# Substitutions in a nanobody against a bacterial PH domain-containing protein

The surface covered by the binder lay across several strands of the target and their neighbouring loops. It included exposed hydrophobic side chains, backbone groups available for hydrogen bonding, and both acidic and basic residues. The target was a PH domain-containing protein from Pseudomonadota, possibly represented here by only one domain, and the binder was a nanobody (VHH) of 123 residues. All structures and binding effects described here were inferred by computation, and none was measured.

Target sequence: MPFDFKNATKTELKTEYDRIAKDMGDDQFFTKKELNFLPEVLGEGEQVLAFTSGLMDGNTWLITLTDRRIIFLDKGMVFGLKQSSISLDKVNAVSGETGIIFGSIKIEDGATQREIRNVLKKTVVKFVNKVRDALEARKSPASTNPGPAADVVSMLERLAALKTSGALTDAEFEMQKAKLLAG

Starting binder sequence: QVQLVESGGGLVQAGGSLRLSCAASGATSSLEAVTWFRQAPGKEREFVAAVVFAGGMTTYLPSVKGRFTISRDNAKNTVYLQMSSLKPEDTAVYYCGGRSASSTSPGKEIDYWGQGTQVTVSS

Predicted complex (target, then binder):
């Protein structure tokens, strides 16, 4: 069931974060300042699926997988919260390596590679698997969510813009419109 | 260099509780994770619990989950292992190990070791 991360109370957030941590194989995942800021970073309806932490570029980051992206949060002491993200649509590869206690995660987006070190072993495998599941879900959205209708509407809007610009004739537009509506 | 000193071990009856401390000194700013291990006589050293300082993530040996809690006091540079519902099989020398931020190899898990503290659980 979807959880309302943006509008949840502290108690509701803690309960949900504990549930996600347990799913990652950790019974006591305590909320940190980065996790408390996470709702401010999330978009409306965005769902947190997994999180881990580790060392990247000399700083320690909270790494969060959502249904849309991978978010990197670094609690800076002086200049506030640093953040960046990689849309799941831009992720080319994700991999993990493990030792006995710790491991690392690599995430590639075609332009850059990010390596996160000192990640707890259990979360490496779980996080990588959850990223792969999320990527697969985006390729073949099997949900009954109204996204298919929204996708058709978006395509029709683009098609109409092409007709208005003169890139398509009226006949070409009607043919493509019929094709989109037929499925 | 970082020095780690364990304390809080001792003799306790089964079902009892004990809190171990891992006090860090020296160049502690580079320390980013602490792990507790234990070693019973004639056995190999066994992972017990770890805390990664960033994000406060923890992990536990399955047989101690729900009975042991690892925590950190930033102000004292000390990591604790709270042990409850202790069993005779928890009898061991307990060690804390520290991981440095400068460690770059996944194969090197622990950069600093303490000397250990004895925990004995009587039936």
């Amino acid at each position: 069931m979807p959880f309302d991360f943006k509008n949840a109370t502290k108690t509701e957030l803690k309960t949900e974060y504990d549930r996600i941590a347990k799913d990652m194989g950790d019974d006591q995942f305590f909320t940190k300042k980065e996790l408390n800021f996470l709702p401010e970073v999330l978009g409306e309806g965005e769902q947190v699926l997994a999180f881990t932490s580790g060392l990247m570029d000399g700083n320690t980051w909270l790494i969060t997988l959502t249904d849309r992206r991978i978010i990197f949060l670094d609690k800076g002491m002086v200049f506030g919260l640093k953040q960046s993200s990689i849309s799941l649509d831009k992720v080319n590869a994700v991999s993990g390596e493990t030792g006995i206690i710790f491991g690392s995660i690599k995430i590639e987006d075609g332009a850059t590679q990010r390596e996160i070190r000192n990640v707890l072993k259990k979360t490496v495998v779980k996080f990588v698997n959850k990223v792969r599941d999320a990527l697969e879900a985006r390729k073949s959205p099997a949900s009954t969510n109204p996204g298919p209708a929204a996708d058709v509407v978006s395509m029709l809007e683009r098609l109409a813009a092409l007709k208005t610009s003169g890139a398509l004739t009226d006949a070409e537009f009607e043919m493509q419109k019929a094709k989109l509506l037929a499925g | 260099q970082v020095q780690l000193v364990e304390s809080g071990g001792g003799l306790v009856q089964a079902g009892g509780s004990l809190r171990l401390s891992c006090a860090a000194s020296g160049a502690t700013s580079s320390l980013e994770a602490v792990t507790w291990f234990r070693q019973a006589p004639g056995k190999e050293r066994e992972f017990v619990a770890a805390v990664v300082f960033a994000g406060g993530m923890t992990t536990y040996l399955p047989s101690v989950k729900g009975r042991f809690t690892i925590s950190r006091d930033n102000a004292k540079n000390t990591v604790y292992l709270q042990m409850s519902s202790l069993k005779p099989e928890d009898t061991a020398v307990y060690y804390c190990g520290g991981r440095s931020a400068s460690s770059t190899s996944p194969g090197k898990e622990i950069d600093y070791w303490g000397q250990g503290t004895q925990v004995t659980v009587s039936s």

Residues were numbered sequentially along each chain, without an antibody numbering scheme. All substitutions were in the binder's complementarity-determining regions (CDRs). Each step was made on, and compared with, the best design up to that point, called the working design.

In the starting model, the binder's Glu109 in CDR3 hydrogen-bonded to the backbone of the target's Ile100, Ile101 and Phe102, while the binder's Phe37 and Phe47 in the framework lay against target Ile101. CDR1 reached the target's Asn118, and CDR2 extended over its Ser53, Thr60 and Leu120.

## Step 1: T35L

The first substitution considered, T35L, tended to leave predicted binding unchanged. Thr35 in CDR1 had rested against the target's Ile101, and the larger leucine reached target Phe102 as well. Elsewhere, the binder's Phe37 lost contact with Ile101 and its Glu109 stopped packing against Phe102, so the gain may have been offset by these losses. The starting design remained the working design.

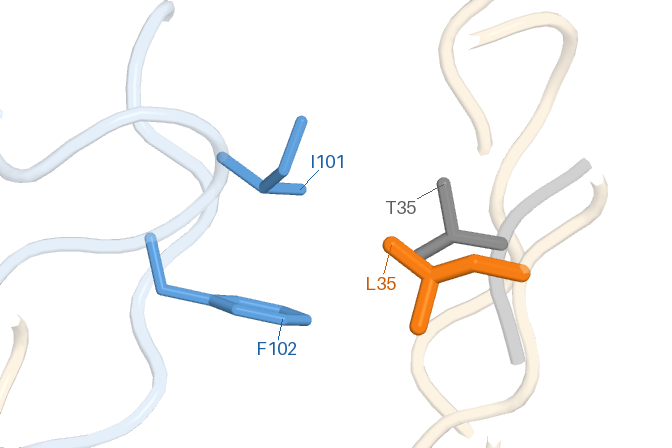
T35L beside target Ile101 and Phe102, with the old side chain in gray, the new one in orange and target residues in blue. Here and below, any dashes link polar atoms that lie close in one sampled model; some don't hold up in repeat predictions, and the text doesn't count them.

## Step 2: V52A

V52A probably left the binder holding the target less tightly, according to the prediction. Val52 in CDR2 had made a hydrophobic contact with the target's Leu120, whereas the alanine variant could not be placed reliably on the target. Removing the two methyl groups plausibly left too little side chain to reach the nonpolar surface. Valine was retained.

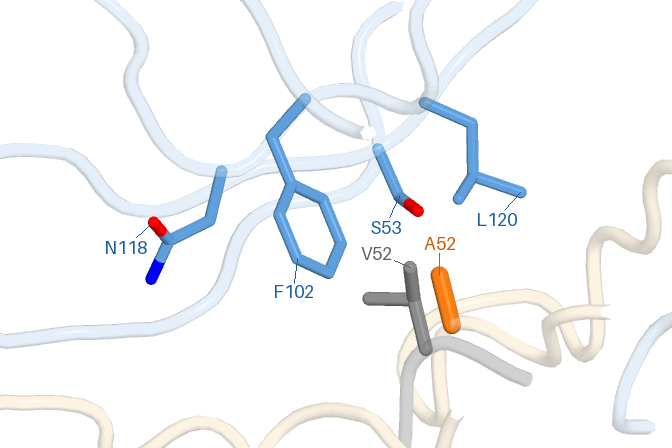
V52A with target Ser53, Phe102, Asn118 and Leu120.

## Step 3: E32T, T35Y, S103D and E109I

Together, E32T, T35Y, S103D and E109I in the binder were expected to lower affinity greatly. No dependable model of the complex emerged. In CDR1, Glu32 had hydrogen-bonded to the target's Asn118 and Thr35 had touched its Ile101. In CDR3, Ser103 had only grazed target Arg117 and Asn118, while Glu109 had bound the backbone of the target's Ile100 to Phe102 loop. An isoleucine side chain cannot form such hydrogen bonds, which offered one explanation, although the four substitutions could not be separated. All were discarded.

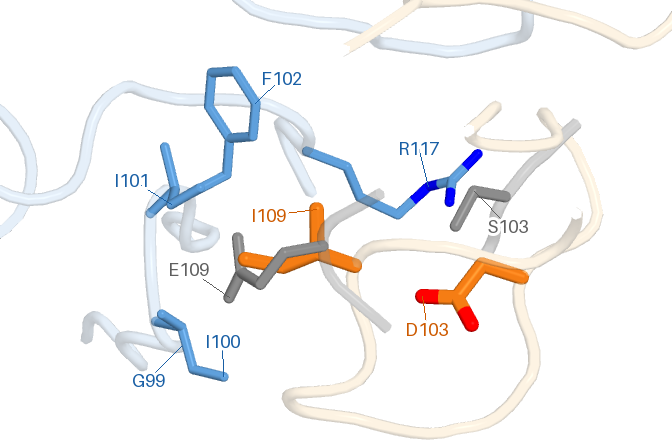
E109I and S103D with target Gly99, Ile100, Ile101, Phe102 and Arg117.

## Step 4: F53G

After F53G, the predicted affinity for the target was higher. Phe53 in CDR2 had made no persistent contact, and the glycine only brushed the target's Leu55 and Thr60, but the binder shifted its pose. Its Glu32 gained a salt bridge to target Arg117 and a contact with Leu55, and its Val52 moved from target Leu120 to Leu55. The binder's Ala54 gave up a backbone hydrogen bond to target Ser53 and its contact with Thr60.

The benefit therefore appeared indirect. Losing the ring, or gaining the backbone freedom of glycine, may have allowed the binder to settle more favorably. This variant became the working design.

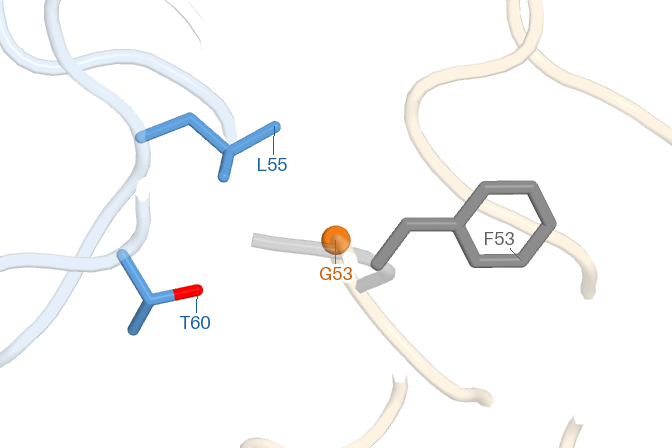
F53G near target Leu55 and Thr60, with the old binder superimposed on the new pose.

## Step 5: M57R

When M57R was assessed, the binder fell far below the working design in predicted binding. Met57 in CDR2 had lain across the target's Ser53, Gly54 and Thr60, and with arginine the complex had no well-defined arrangement. Those target residues are uncharged, so the cost of burying a positive charge against them was a likely cause. The substitution was dropped.

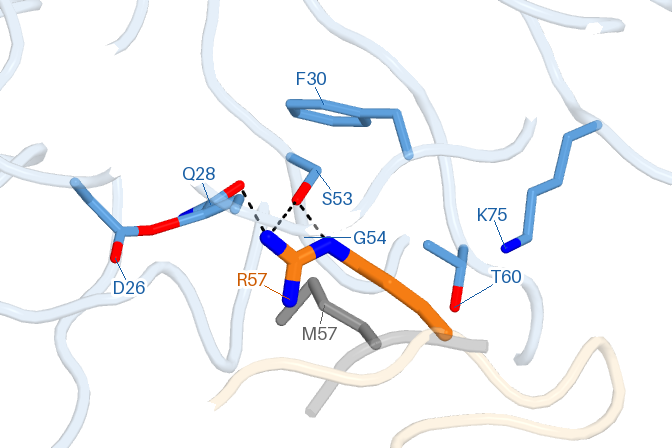
M57R with target Asp26, Gln28, Phe30, Ser53, Gly54, Thr60 and Lys75.

## Step 6: M57L

Swapping in M57L gave a binder that was predicted to be stronger. Leucine preserved the contacts that methionine had made with the target's Ser53, Gly54 and Thr60, and added one with target Phe29. A branched, less flexible hydrocarbon side chain apparently fitted this site better, consistent with the poor result for arginine. The working design now carried F53G and M57L.

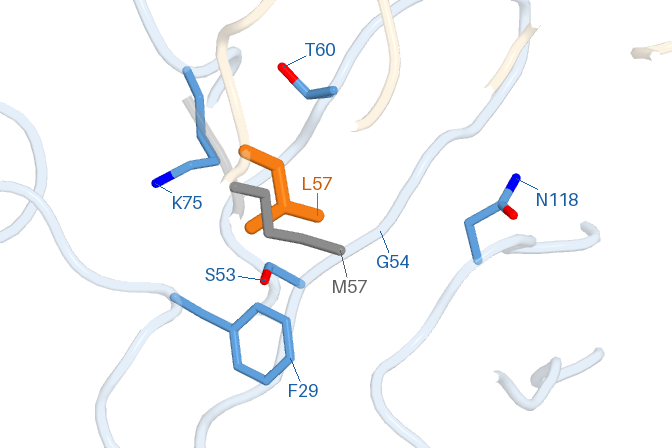
M57L with target Phe29, Ser53, Gly54, Thr60, Lys75 and Asn118.

## Step 7: G56D

G56D, considered next, tended to leave modelled binding where it was. Gly56 in CDR2 had no lasting contact with the target. The aspartate hydrogen-bonded to the target's Thr60 and to the backbone of its Gly76, and lay against Thr60 and Lys75. The binder's Thr59 also gained a hydrogen bond to target Gln28. These additions did not account for the neutral result, though polar contacts often only repay the cost of displacing water. Glycine was kept.

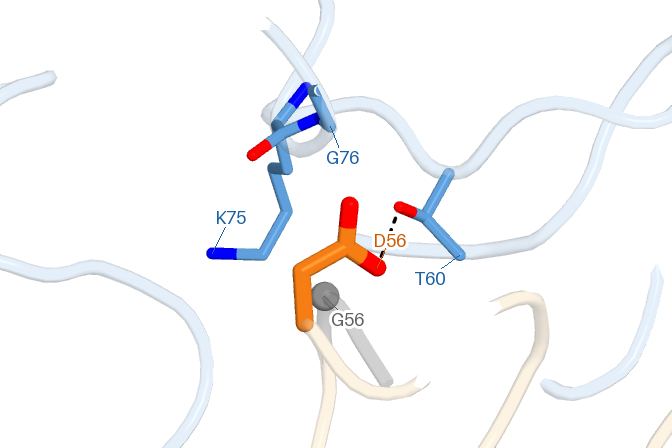
G56D with target Thr60, Lys75 and Gly76.

## Step 8: T35A, V52N, R99E and E109L

The combination of T35A, V52N, R99E and E109L probably left the binder far less tightly bound, as computed. The variant found no convincing position on the target. Thr35 had been only marginally in contact with target Phe102, and Arg99 in CDR3 had sat near the like charge of target Arg117.

Reversing that charge might seem favorable, but the same variant put a polar residue in place of Val52, which had lain against the target's Leu55, Phe102 and Asn118. It also removed the carboxylate with which Glu109 bound the target backbone. Either loss could have dominated, and none of the four was carried forward.

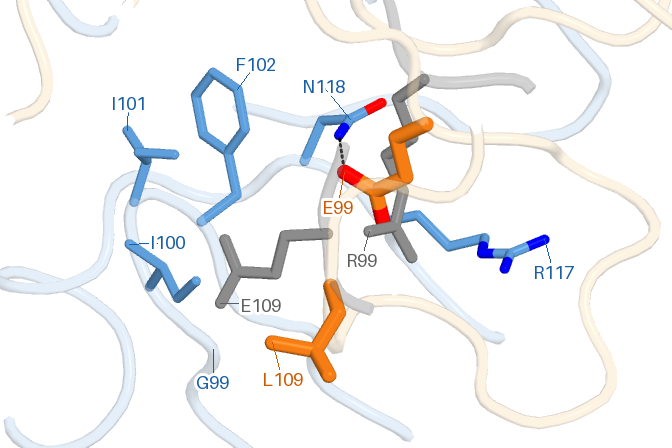
E109L and R99E with target Gly99, Ile100, Ile101, Phe102, Arg117 and Asn118.

## Step 9: E32Y

E32Y in the binder was expected to reduce affinity for the target sharply. Glu32 had formed a salt bridge with the target's Arg117, hydrogen-bonded to its Asn118, and lain against Leu55 and Asn118. The tyrosine variant yielded no trustworthy complex. A bulky, neutral ring cannot replace the salt bridge and may also have crowded the site. Because this was a single substitution, it gave direct support for keeping the glutamate.

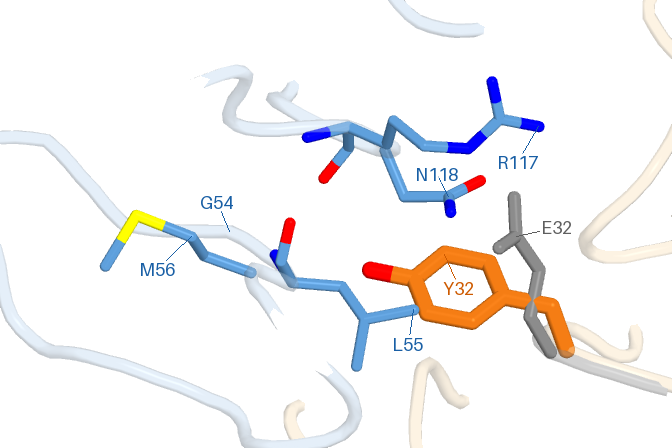
E32Y with target Gly54, Leu55, Met56, Arg117 and Asn118, the variant being overlaid on the earlier design's pose.

## Step 10: R99Q

After R99Q, the computed affinity was about the same. Glutamine removed the positive charge near the target's Arg117 and hydrogen-bonded to target Asn118. Meanwhile, the binder's Glu32 no longer packed against Asn118, and its Ser103 lost a backbone hydrogen bond to Arg117. The changes may have cancelled, or the repulsion may have cost little to begin with. Arg99 stayed in the working design.

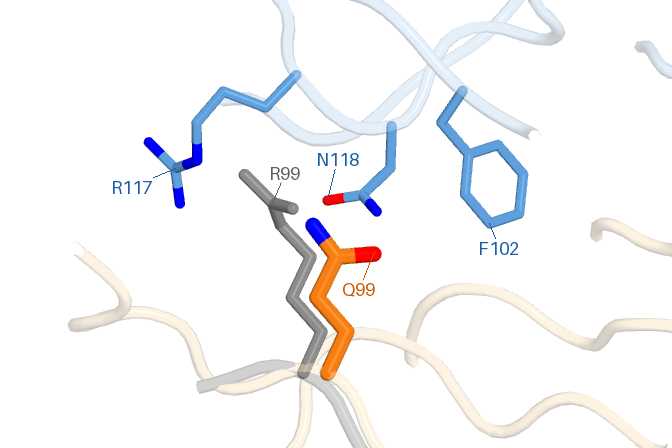
R99Q with target Phe102, Arg117 and Asn118.

## Step 11: G53V

On assessment of G53V, the binder's predicted performance was much poorer than that of the working design. Gly53 had lightly touched the target's Leu55, whereas valine made no consistent contact. The binder's Ala54 gained a backbone hydrogen bond to target Thr60, but its Leu57 lost contact with target Gly54 and Thr60, and its Glu32 stopped packing against Asn118. As with the original phenylalanine, a side chain here seemed to affect how neighbouring residues met the target while contributing little itself. Glycine was retained.

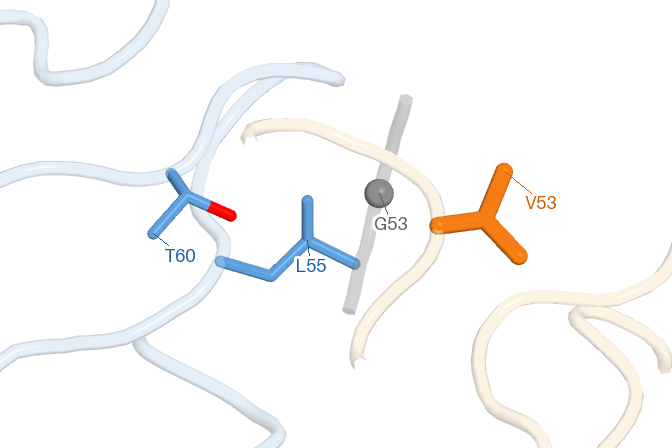
G53V near target Leu55 and Thr60.

## Step 12: T35W, G53H, R99D and I110A

Swapping in T35W, G53H, R99D and I110A produced a much weaker predicted binder. Its placement on the target was uncertain. The original residues had contributed little directly: Thr35 and Gly53 had skimmed the target's Phe102 and Leu55 respectively, Arg99 had been close to target Arg117, and Ile110 in CDR3 had no stable contact. Tryptophan may have been too large beside Phe102, and histidine again placed a side chain at position 53, but neither effect was isolated. The set was rejected.

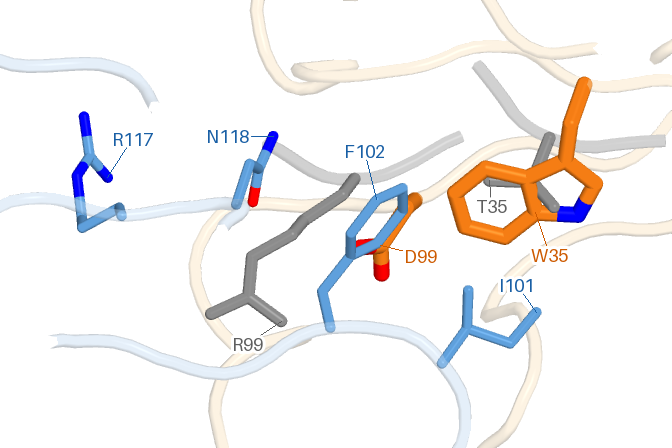
T35W and R99D with target Ile101, Phe102, Arg117 and Asn118.

## Step 13: A33T, G53F, L57R and A101S

Considered together, A33T, G53F, L57R and A101S tended to worsen predicted binding severely. No reliable pose was obtained. The binder's Ala33 in CDR1 had been at the fringe of target Phe102 and Asn118, and its Ala101 in CDR3 at the fringe of Arg117. G53F reversed the substitution of step 4, while L57R put a charge where leucine had covered the target's Phe29, Ser53, Gly54 and Thr60. Steps 4 and 5 made these two the likelier causes, leaving the alanine replacements unresolved. The working design was unchanged.

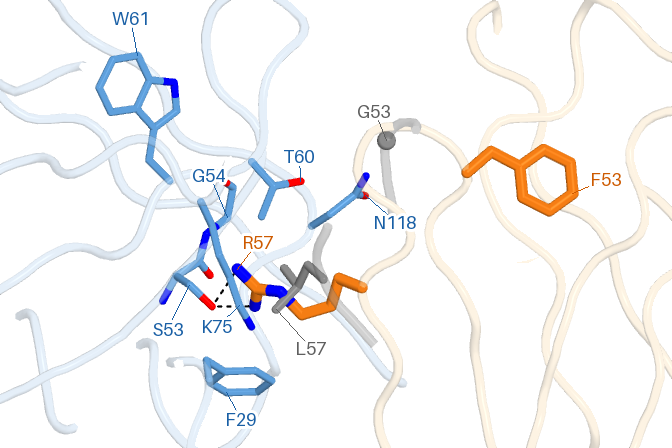
L57R and G53F with target Phe29, Ser53, Gly54, Thr60, Trp61, Lys75 and Asn118.

## Step 14: T35V, V52I, T104Y and P106T

T35V, V52I, T104Y and P106T probably left the binder holding the target more tightly, according to the prediction. Valine at position 35, similar in shape to threonine but nonpolar, turned a glancing contact with target Phe102 into a full one. Ile52 kept the contacts with target Phe102 and Asn118 but not Leu55. In CDR3, where Thr104 had been unengaged, tyrosine lay against the target's Arg117 and hydrogen-bonded to the backbone of Asn118. Position 106 made no regular contact as either residue.

The binder's Arg99 now touched target Phe102 and was no longer close to Arg117, although Glu32 lost its packing with Asn118 and Ser103 its backbone hydrogen bond to Arg117. Better enclosure of Phe102 and the pairing of an aromatic ring with arginine were both plausible contributors, but no substitution could be credited alone. All four entered the working design.

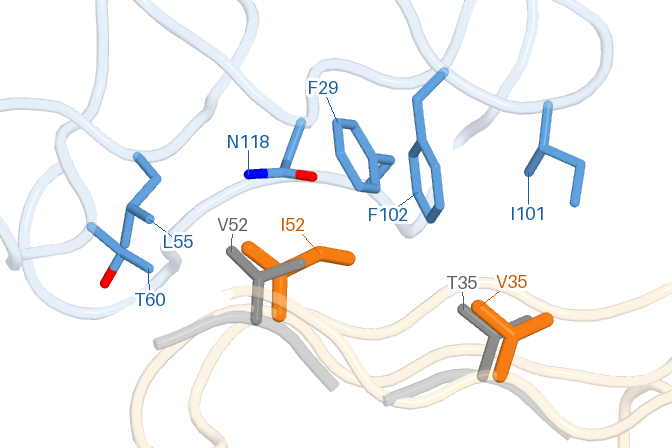
V52I and T35V with target Phe29, Leu55, Thr60, Ile101, Phe102 and Asn118.

## Step 15: E32P, I52R, G53A and Y104W

Introducing E32P, I52R, G53A and Y104W into the binder was expected to lower affinity substantially. The complex could not be modelled with confidence. Proline removed the carboxylate that had engaged the target's Arg117 and Asn118, and arginine brought a charge where Ile52 had met target Phe102. Alanine added a side chain where Gly53 had brushed target Leu55 and Thr60, and tryptophan lacked the hydroxyl of Tyr104, which may have supplied its hydrogen bond to the Asn118 backbone. Any of these could have contributed, and none was kept.

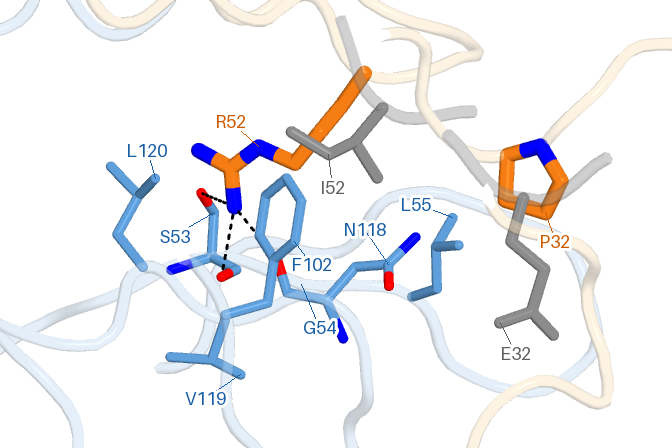
I52R and E32P with target Ser53, Gly54, Leu55, Phe102, Asn118, Val119 and Leu120.

## The final design

The best design was that of step 14, carrying T35V, V52I, F53G, M57L, T104Y and P106T. It was predicted to bind far better than the starting design, although confidence in its modelled interface was only moderate.

Final binder sequence: QVQLVESGGGLVQAGGSLRLSCAASGATSSLEAVVWFRQAPGKEREFVAAVIGAGGLTTYLPSVKGRFTISRDNAKNTVYLQMSSLKPEDTAVYYCGGRSASSYSTGKEIDYWGQGTQVTVSS

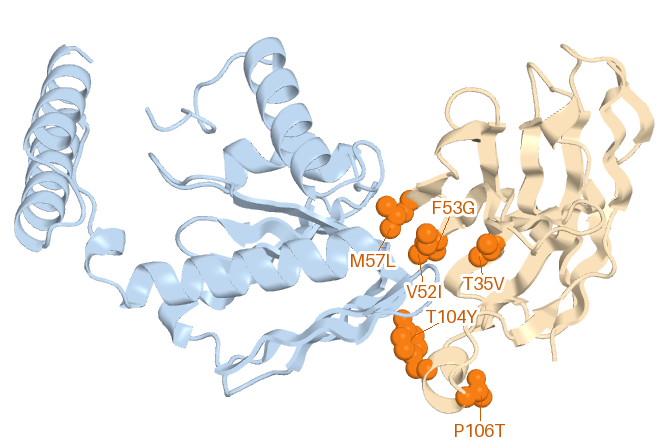
The final complex, with the target in pale blue, the binder in pale orange and the side chains that differ from the start as orange spheres.

## What the predictions favored for this target

The predictions favored a hydrophobic surround for the target's Ile101 and Phe102, supplied by the binder's Phe37, Phe47, Val35, Ala50 and Ile52. Beside it, Glu109 bound the backbone of the same target loop, although it was never substituted alone. The target's Arg117 and Asn118 were served by an acidic residue at binder position 32, with Tyr104 alongside in the best design. Position 99 accepted either arginine or glutamine.

In CDR2, the models preferred glycine at position 53 and leucine at position 57, the latter covering the target's Phe29, Phe30, Ser53, Gly54 and Thr60. The binder's Thr59 and Lys65, neither of which was varied, completed the interface with a hydrogen bond to target Asp26 and salt bridges to Asp26 and Asp27, respectively.

The clearest substitutions to avoid were arginine at binder position 57, valine or phenylalanine at 53, alanine at 52 and tyrosine at 32. Large aromatic residues at 35 and nonpolar residues at 109 appeared only in unfavorable combinations, so the case against them was weaker. Additional contacts at 35 or 56 did not by themselves improve predicted binding.